Q: The target is a transposase family protein from Streptomyces.

Target sequence: MQDIDWPEDVLYRFLTIVGATVDITYLPDDSYRAHCTGCDSEVNPEHATDYDLNQRVKPWAQKHSETCRALRLPHHS

Starting antibody Fv, numbered sequentially along each chain: VH: QVQLQQWGAGLLKPSETLSLTCAVYGGSEGKNDGSWIRQPPGKGLEWIGEITHSGITNYNPSLKSRVTISVDTSKNQFSLKLSSVTAADTAVYYCAREEDFRSIRVLTNWGQGTLVTVSS VL: DVVMTQSPLSLPVTPGEPASISCRSSQSLVSRNGKNHLDWYLQKPGQSPQLLIYLASDRFSGVPDRFSGSGSGTDFTLKISRVEAEDVGVYYCMQLNHSPFTFGQGTKVEIK

A model of the two together, with the target as the first chain:
Amino acid sequence: MQDIDWPEDVLYRFLTIVGATVDITYLPDDSYRAHCTGCDSEVNPEHATDYDLNQRVKPWAQKHSETCRALRLPHHS
Amino acid sequence: QVQLQQWGAGLLKPSETLSLTCAVYGGSEGKNDGSWIRQPPGKGLEWIGEITHSGITNYNPSLKSRVTISVDTSKNQFSLKLSSVTAADTAVYYCAREEDFRSIRVLTNWGQGTLVTVSS
Amino acid sequence: DVVMTQSPLSLPVTPGEPASISCRSSQSLVSRNGKNHLDWYLQKPGQSPQLLIYLASDRFSGVPDRFSGSGSGTDFTLKISRVEAEDVGVYYCMQLNHSPFTFGQGTKVEIK
């Protein structure tokens, strides 16, 4: 099992079936964003309440992590 | 400036499906999120659920198994269906527009209300 | 569900007198953005609810400055500095931070 660095701003992380991640961050504009590191799909609602996190962002991340089979080449920084 | 008009049948028998439609006038075309709220006669308010203009729904868990909210962005309309009604579903039903106000959900405009009576 | 508890439930007032309505939530209404997601509505007799206050303390456009909201976390207050005849009706607080969105029981303000 490969260790994956946990980026500083990631609050929640979901593992895709192929080992990419769906990361939830809280952005400087006071919004939540879920982003898949495998396919670059995202959701970023305009409203940033606990309701939006729990009813839109987390469910999207969970559902996407269960179906996405995309994997990108690791990027050297 | 923004006005909501709602319509639908107001008298139902038990087990029928409640069906209401809400039209938004004077708002941003295709960008109107909406909620449904109900109020039994002489009682308080209960949130039924919401739909975004992109079709994403969230329902009150107490009603979720019987509720469907839909949107027709070409007509600036959203609708409510509540299946298997009983006398407990008798209420005034309101639609409300959800406005993106500084990244905050606000129910800024409400429809006129529709009394739905379910015969006992 | 987050329970919203208003007090009083009935509030008879003389025109020109102040009025104060309390709303308490069973859970905090502060989200990660630091804001309190609590709105106040007035339902005048025979009418739909209308928005007065959002984010606990911000007056909606066109709402007179005699209405003010305050509080944070779980305890909130709506004040009317001098009640006018047009202010009669039922006042509801509503929380918008947790599913499902929930309302207080309402406070009926009436002229005595």
């Amino acid at each position: 099992m490969q260790d994956i660095d946990w980026p500083e701003d990631v609050l929640y992380r979901f593992l895709t079936i192929v080992g990419a991640t769906v990361d939830i961050t809280y952005l400087p504009d006071d919004s939540y964003r879920a982003h898949c590191t495998g396919c670059d799909s995202e959701v970023n609602p305009e409203h940033a309440t606990d309701y939006d996190l729990n009813q839109r962002v987390k469910p999207w991340a969970q559902k996407h992590s269960e179906t996405c089979r995309a994997l990108r080449l690791p990027h050297h920084s | 400036q923004v006005q909501l008009q709602q319509w639908g049948a107001g008298l139902l028998k038990p087990s029928e499906t409640l069906s209401l439609t809400c039209a938004v006038y004077g708002g941003s075309e295709g960008k109107n999120d909406g909620s449904w709220i109900r109020q039994p006669p002489g009682k308080g308010l209960e949130w039924i659920g919401e739909i975004t203009h992109s079709g994403i729904t969230n329902y009150n868990p107490s009603l979720k198994s019987r509720v469907t909210i839909s949107v027709d962005t070409s007509k600036n309309q959203f609708s409510l269906k509540l299946s298997s009604v009983t006398a407990a579903d008798t209420a005034v039903y309101y639609c409300a527009r959800e406005e993106d106000f500084r990244s905050i959900r606000v129910l800024t405009n409400w429809g006129q209300g529709t009394l739905v009576t379910v015969s006992s | 569900d987050v329970v919203m508890t208003q007090s009083p439930l009935s509030l008879p007032v003389t025109p020109g007198e102040p009025a104060s309505i309390s709303c308490r939530s069973s859970q905090s209404l502060v989200s990660r953005n630091g804001k309190n997601h609590l709105d106040w509505y007035l339902q005048k007799p025979g009418q739909s609810p209308q928005l007065l206050i959002y984010l606990a303390s911000d007056r909606f456009s066109g709402v007179p400055d005699r209405f003010s909201g305050s509080g944070s976390g779980t305890d909130f207050t709506l004040k009317i500095s001098r009640v006018e005849a047009e202010d009669v009706g039922v006042y509801y607080c509503m929380q918008l931070n947790h599913s499902p969105f929930t309302f207080g029981q309402g406070t009926k303000v009436e002229i005595k």

A: The structures here are models, and every effect on binding is a prediction drawn from them.

Q: What happens with arginine in place of light-chain Asn97?

A: It is predicted to impair binding severely. In CDR-L3, Asn97 hydrogen-bonds to the side chain and backbone of target Asp50, and its own backbone pairs with that of target Tyr51. Arginine might seem a natural partner for an aspartate, but the mutant cannot be placed reliably on the target. A long side chain probably cannot reproduce such close bonding.

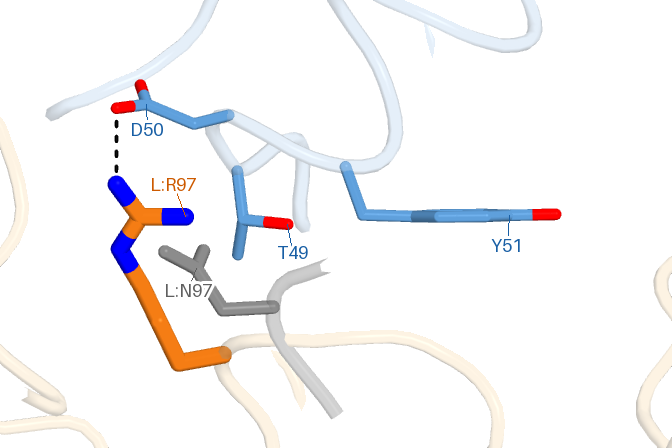
Arginine in place of light-chain Asn97 near target Thr49, Asp50 and Tyr51, with the old side chain gray, the new one orange and the target's residues blue. Here and below, any dashes link polar atoms that lie close in one sampled model; the discussion ignores those that don't recur across predictions.

Q: How about aspartate in place of heavy-chain Glu50, serine in place of heavy-chain Asp100 and glycine in place of light-chain Ser99?

A: This mutant ranks lower than the parent, the best design so far. Asp50 in CDR-H2 keeps the hydrogen bond to target Tyr51 and forms a salt bridge with target Arg56, but no longer packs against the tyrosine. Ser100 removes a negative charge beside target Glu46, yet hardly reaches it. Gly99 gives up most of the serine's contact with target Tyr51 and Gln55. Lost packing may outweigh the improved charge pairing.

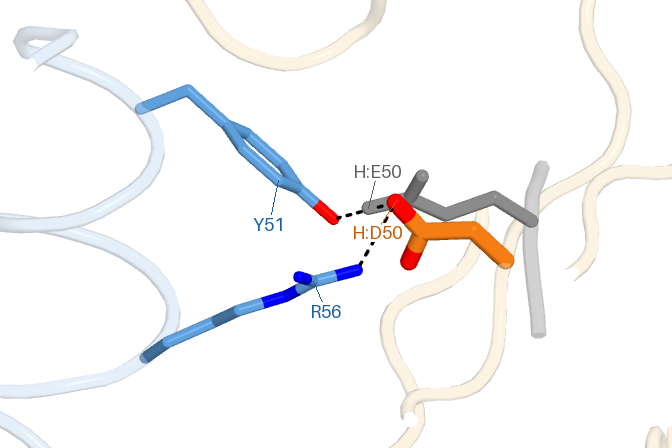
Aspartate in place of heavy-chain Glu50, with target Tyr51 and Arg56.

Q: And lysine in place of heavy-chain Ser103?

A: The calculation favors it. The CDR-H3 serine hydrogen-bonded to the backbone of target Glu46. Lysine instead forms a salt bridge with target Asp29 and a backbone hydrogen bond with target Ala48, while heavy-chain Asp100 gains a bond to target His47. A long, positive side chain seems to suit these acidic loops. This mutant becomes the parent.

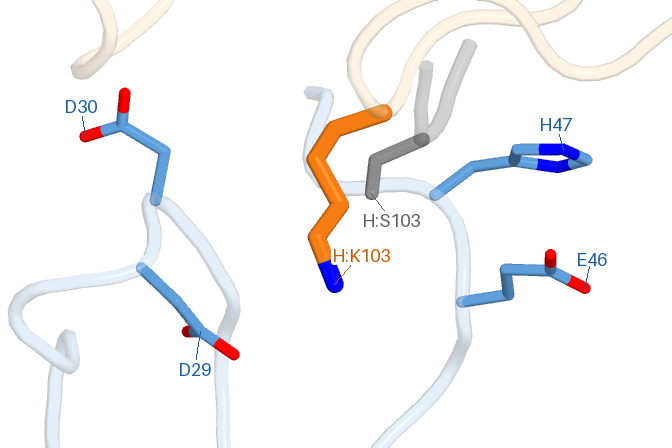
Lysine in place of heavy-chain Ser103, with target Asp29, Asp30, Glu46 and His47.

Q: What about alanine in place of light-chain Ser31 and tyrosine in place of light-chain His37?

A: The pair comes out ahead in the prediction. Both CDR-L1 positions rest against target Thr49 before and after, so the visible changes lie elsewhere. Light-chain Arg32 and Asn33 gain contact with target Ala48, heavy-chain Lys103 makes a backbone hydrogen bond to target His47, and heavy-chain Asp100 leaves the like-charged target Glu46. The loops may be settling better, though neither edit can be credited alone. Both carry forward.

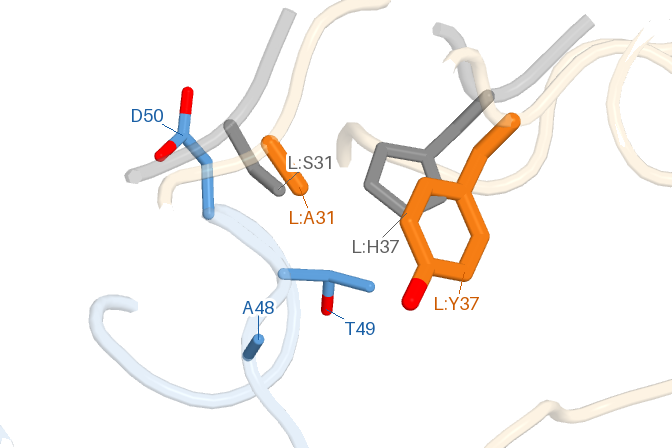
Alanine in place of light-chain Ser31 and tyrosine in place of light-chain His37, with target Ala48, Thr49 and Asp50.

Q: Suppose we put threonine in place of heavy-chain Asn58, leucine in place of heavy-chain Phe101 and valine in place of light-chain Leu29?

A: Together they are predicted to improve binding. Thr58 in CDR-H2 keeps the asparagine's contacts with target Tyr51 and Gln55 and adds a hydrogen bond to target Arg56, against which heavy-chain Ile56 now packs. Light-chain Asn97 also gains a backbone-to-backbone bond with target Asp50. The other edited positions make no lasting contact before or after, so threonine is the plausible contributor, though it is not isolated. All three edits join the parent.

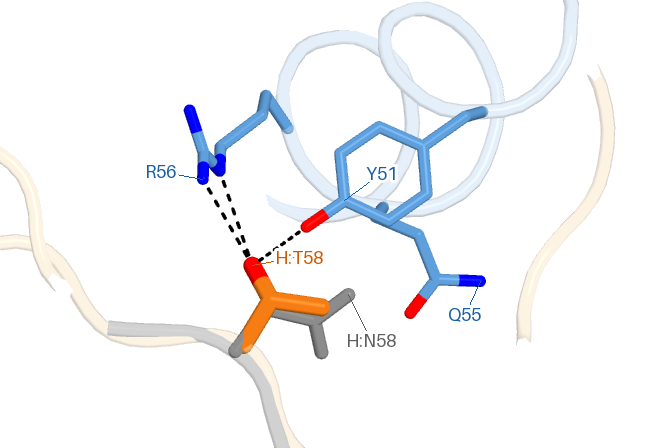
Threonine in place of heavy-chain Asn58, with target Tyr51, Gln55 and Arg56.

Q: How does the mutant with leucine in place of heavy-chain Ile104 and phenylalanine in place of light-chain Asn33 fare?

A: It ranks far lower. Either residue at 104 only grazes target His47. Asn33 had a backbone hydrogen bond to target Tyr26 and lay against target Asp30 and Ala48, whereas phenylalanine simply leans on Tyr26. Heavy-chain Lys103 also loses its bond to target His47. A bulky ring may fit this partly polar spot poorly.

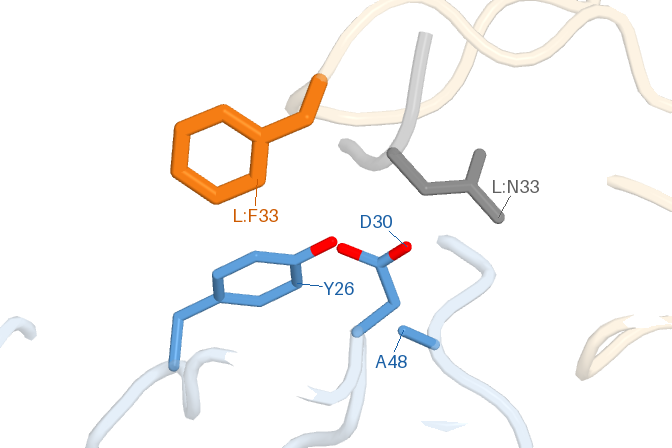
Phenylalanine in place of light-chain Asn33, with target Tyr26, Asp30 and Ala48.

Q: What does asparagine in place of light-chain Phe101 do?

A: That edit is computed to be strongly unfavorable. The CDR-L3 phenylalanine packs against target Tyr51, which the small, polar asparagine scarcely meets. Heavy-chain Thr58 also loses its bond to target Arg56, suggesting that the ring helps steady the surrounding interface.

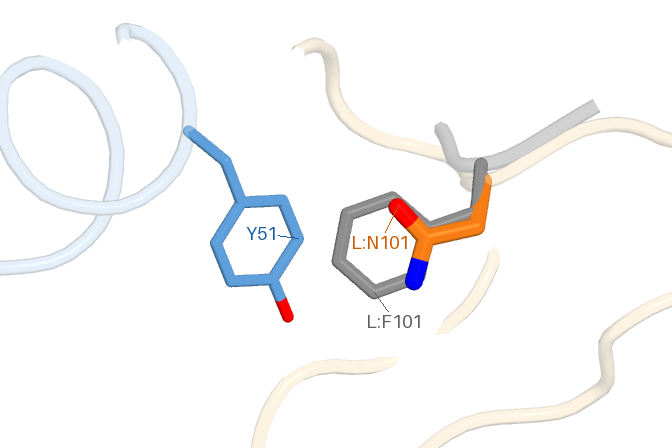
Asparagine in place of light-chain Phe101, with target Tyr51.

Q: And asparagine in place of light-chain Val30 with tryptophan in place of light-chain Arg32?

A: The calculation heavily disfavors them. Position 30 only brushes target Asp50 either way. Arg32 lies across target Leu11, Tyr26 and Tyr32, and tryptophan loses the contact with Tyr32. Light-chain Asn33 and His98 also slip off target Asp30 and Asp50, respectively. A flexible arginine may follow this surface better than a rigid ring, although the valine could matter for loop shape.

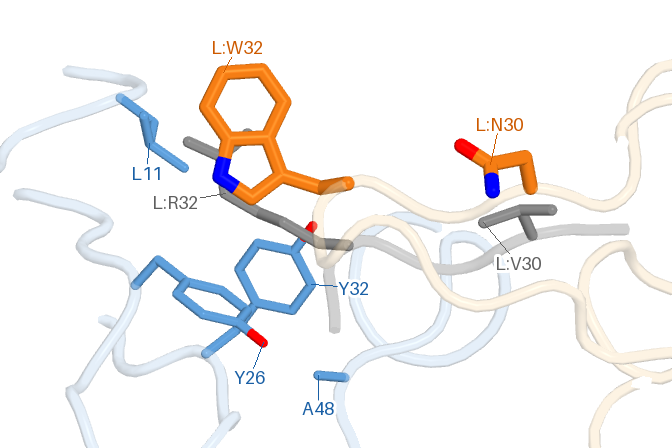
Tryptophan in place of light-chain Arg32 and asparagine in place of light-chain Val30, with target Leu11, Tyr26, Tyr32 and Ala48.

Q: What comes of phenylalanine in place of heavy-chain Arg105, lysine in place of light-chain Val30 and phenylalanine in place of light-chain Asn33?

A: This mutant falls far behind in the prediction. No dependable binding arrangement emerges, so only the old contacts offer clues. Arg105 in CDR-H3 packs against target His47 and Tyr51 and, despite lying near target Arg56, forms a salt bridge with target Asp52 that phenylalanine cannot make. Phe33 has already appeared in a much lower-ranked mutant, however, so the cause stays uncertain.

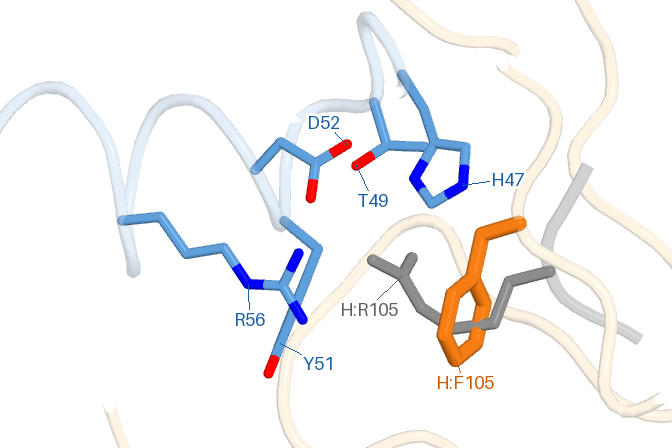
Phenylalanine in place of heavy-chain Arg105, with target His47, Thr49, Tyr51, Asp52 and Arg56.

Q: How about methionine in place of light-chain Ser99 and isoleucine in place of light-chain Phe101?

A: They are predicted to impair binding. Both positions still touch target Tyr51, and Met99 keeps the contact with target Gln55. But heavy-chain Ile56 and Thr58 lose their hold on target Arg56. Nonpolar bulk alone may not be enough here, and shape probably matters too.

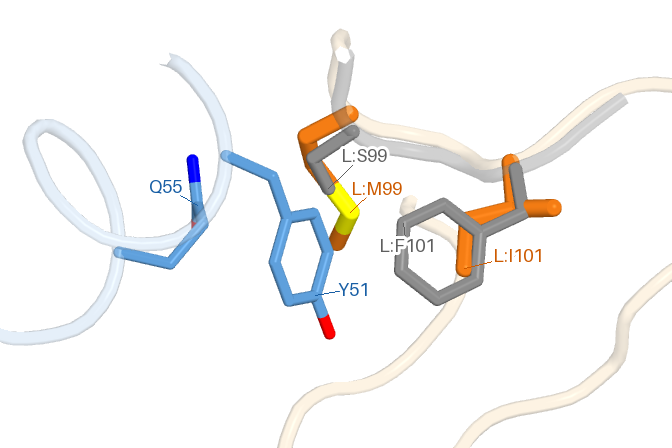
Methionine in place of light-chain Ser99 and isoleucine in place of light-chain Phe101, with target Tyr51 and Gln55.

Q: What if we use asparagine in place of heavy-chain Glu50 and leucine in place of light-chain Tyr37?

A: The mutant ranks much lower. In the parent, Glu50 packs against and hydrogen-bonds to target Tyr51, and forms a salt bridge with target Arg56. Asparagine hydrogen-bonds to both, but lacks the charge and the packing. Heavy-chain Trp47, in the framework, also loses Tyr51. Leu37 still meets target Thr49, as the tyrosine did. Both shorter residues tried at heavy-chain 50 lose packing, hinting that length matters, though neither came alone.

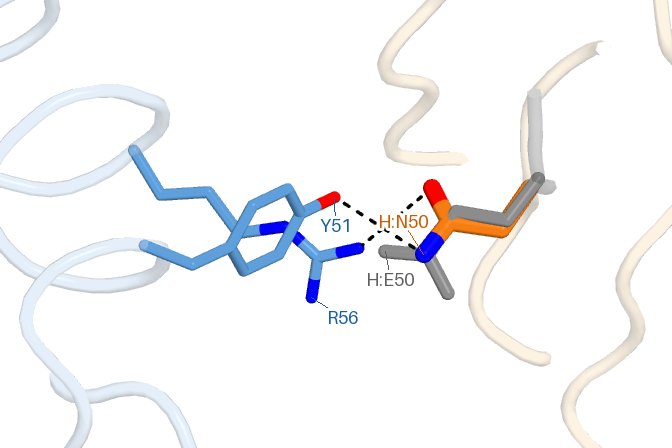
Asparagine in place of heavy-chain Glu50, with target Tyr51 and Arg56.

Q: And glutamate in place of heavy-chain Ile56 with tyrosine in place of light-chain His98?

A: The ranking is essentially unchanged. Glu56 lies against target Arg56 as isoleucine did, without forming a salt bridge, and Tyr98 takes over the histidine's contact with target Asp50. Both positions appear tolerant, and the parent stays as it is.

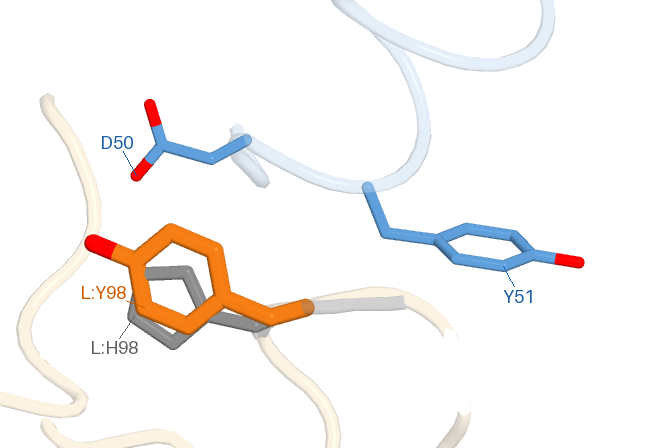
Tyrosine in place of light-chain His98, with target Asp50 and Tyr51.

Q: What is the effect of histidine in place of heavy-chain Lys103 and valine in place of light-chain Asn97?

A: The combination is computed to be highly unfavorable. His103 keeps the backbone bond to target His47, but exchanges the salt bridge with target Asp29 for contact with target Glu46. Val97 keeps its backbone pairing with target Tyr51 and touches target Thr49, but loses the bonds to target Asp50. Each edit lets go of an aspartate, and either could be costly.

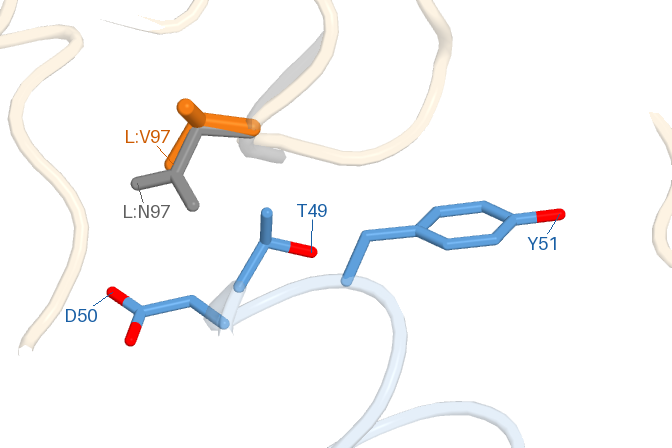
Valine in place of light-chain Asn97, with target Thr49, Asp50 and Tyr51.

Q: How do phenylalanine in place of light-chain Ala31 and tyrosine in place of light-chain Phe101 compare with the parent?

A: They are strongly disfavored by the calculation. Ala31 sat against target Thr49 and Phe101 against target Tyr51, but the model of the mutant is too uncertain to show new contacts. A ring at 31 may crowd the interface, or the added hydroxyl at 101 may fit badly.

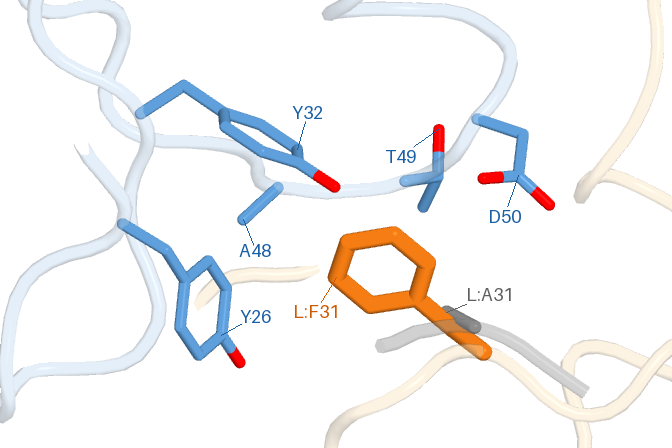
Phenylalanine in place of light-chain Ala31, with target Tyr26, Tyr32, Ala48, Thr49 and Asp50.

Q: What about asparagine in place of heavy-chain Thr58, serine in place of heavy-chain Lys103 and leucine in place of light-chain Asn97?

A: These come out far behind in the prediction. Asn58 loses the hydrogen bonds to target Tyr51 and Arg56, bonding to the backbone of target Gln55 instead. Ser103 loses target Asp29, and Leu97 rests on target Thr49 without the bonds to target Asp50 and Tyr51. The antibody shifts, bringing heavy-chain Ile56 onto target Pro59 and Trp60. Losing several polar anchors at once probably lets it slide.

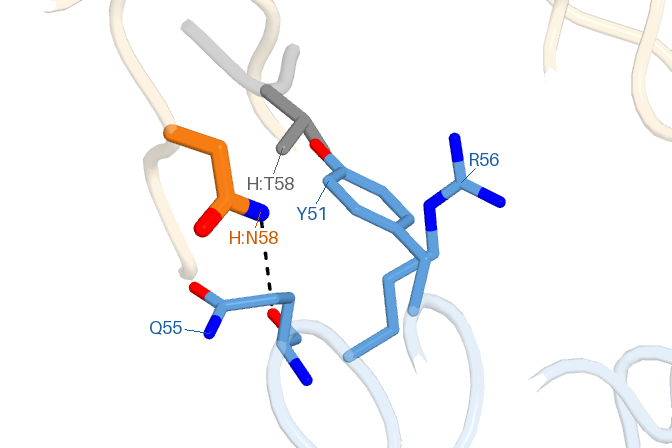
Asparagine in place of heavy-chain Thr58, with target Tyr51, Gln55 and Arg56.

Q: And tryptophan in place of light-chain Phe101?

A: It ranks about level with the parent. Tryptophan packs against target Tyr51 as phenylalanine does, though heavy-chain Arg105 loses its contact there. A larger, mostly nonpolar ring seems acceptable but offers no advantage, so phenylalanine stays.

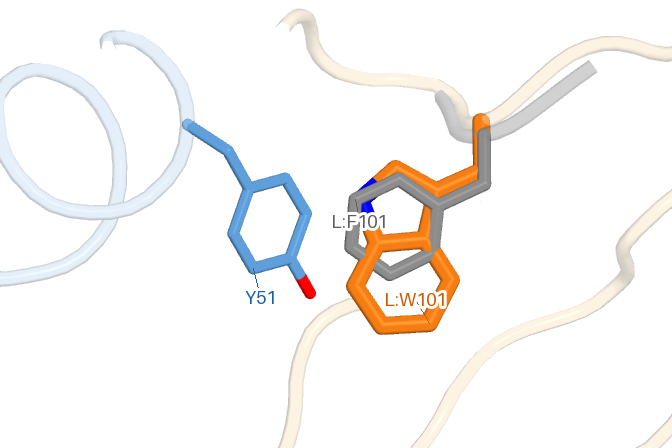
Tryptophan in place of light-chain Phe101, with target Tyr51.

Q: Which design is best overall?

A: The parent carrying heavy-chain Thr58, Leu101 and Lys103 with light-chain Val29, Ala31 and Tyr37. It ranks far higher than the starting antibody, and its interface is modeled with confidence.

Its sequence is: VH: QVQLQQWGAGLLKPSETLSLTCAVYGGSEGKNDGSWIRQPPGKGLEWIGEITHSGITTYNPSLKSRVTISVDTSKNQFSLKLSSVTAADTAVYYCAREEDLRKIRVLTNWGQGTLVTVSS VL: DVVMTQSPLSLPVTPGEPASISCRSSQSVVARNGKNYLDWYLQKPGQSPQLLIYLASDRFSGVPDRFSGSGSGTDFTLKISRVEAEDVGVYYCMQLNHSPFTFGQGTKVEIK

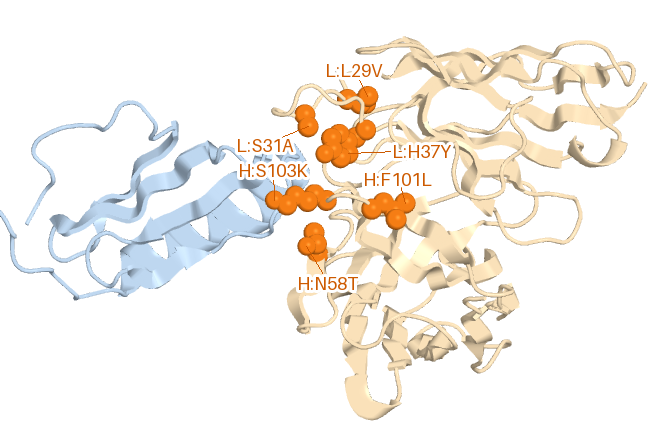
The whole final complex, with the target pale blue, the binder pale orange and the side chains that differ from the start as orange spheres.

Q: What does this target want from a binder?

A: The predictions favor enclosing target Tyr51, with heavy-chain Trp47 and Arg105, light-chain Ser99 and a phenylalanine or tryptophan at light-chain 101 packed around it. Heavy-chain Glu50 and Thr58 hydrogen-bond to it and also engage target Arg56. The target's aspartates call for well-placed partners: light-chain Asn97 for Asp50, heavy-chain Lys103 for Asp29 and heavy-chain Arg105 for Asp52. In CDR-L1, the favored arrangement has a small residue at 31 and tyrosine at 37 against target Thr49, with Arg32 and Asn33 beside target Tyr26.

The clearest things to avoid, from single edits, are arginine at light-chain 97 and asparagine at light-chain 101. Combined edits also argue, less firmly, against nonpolar residues at light-chain 97, large rings at light-chain 31 to 33, shortening heavy-chain Glu50 and removing the positive charge at heavy-chain 103 or 105.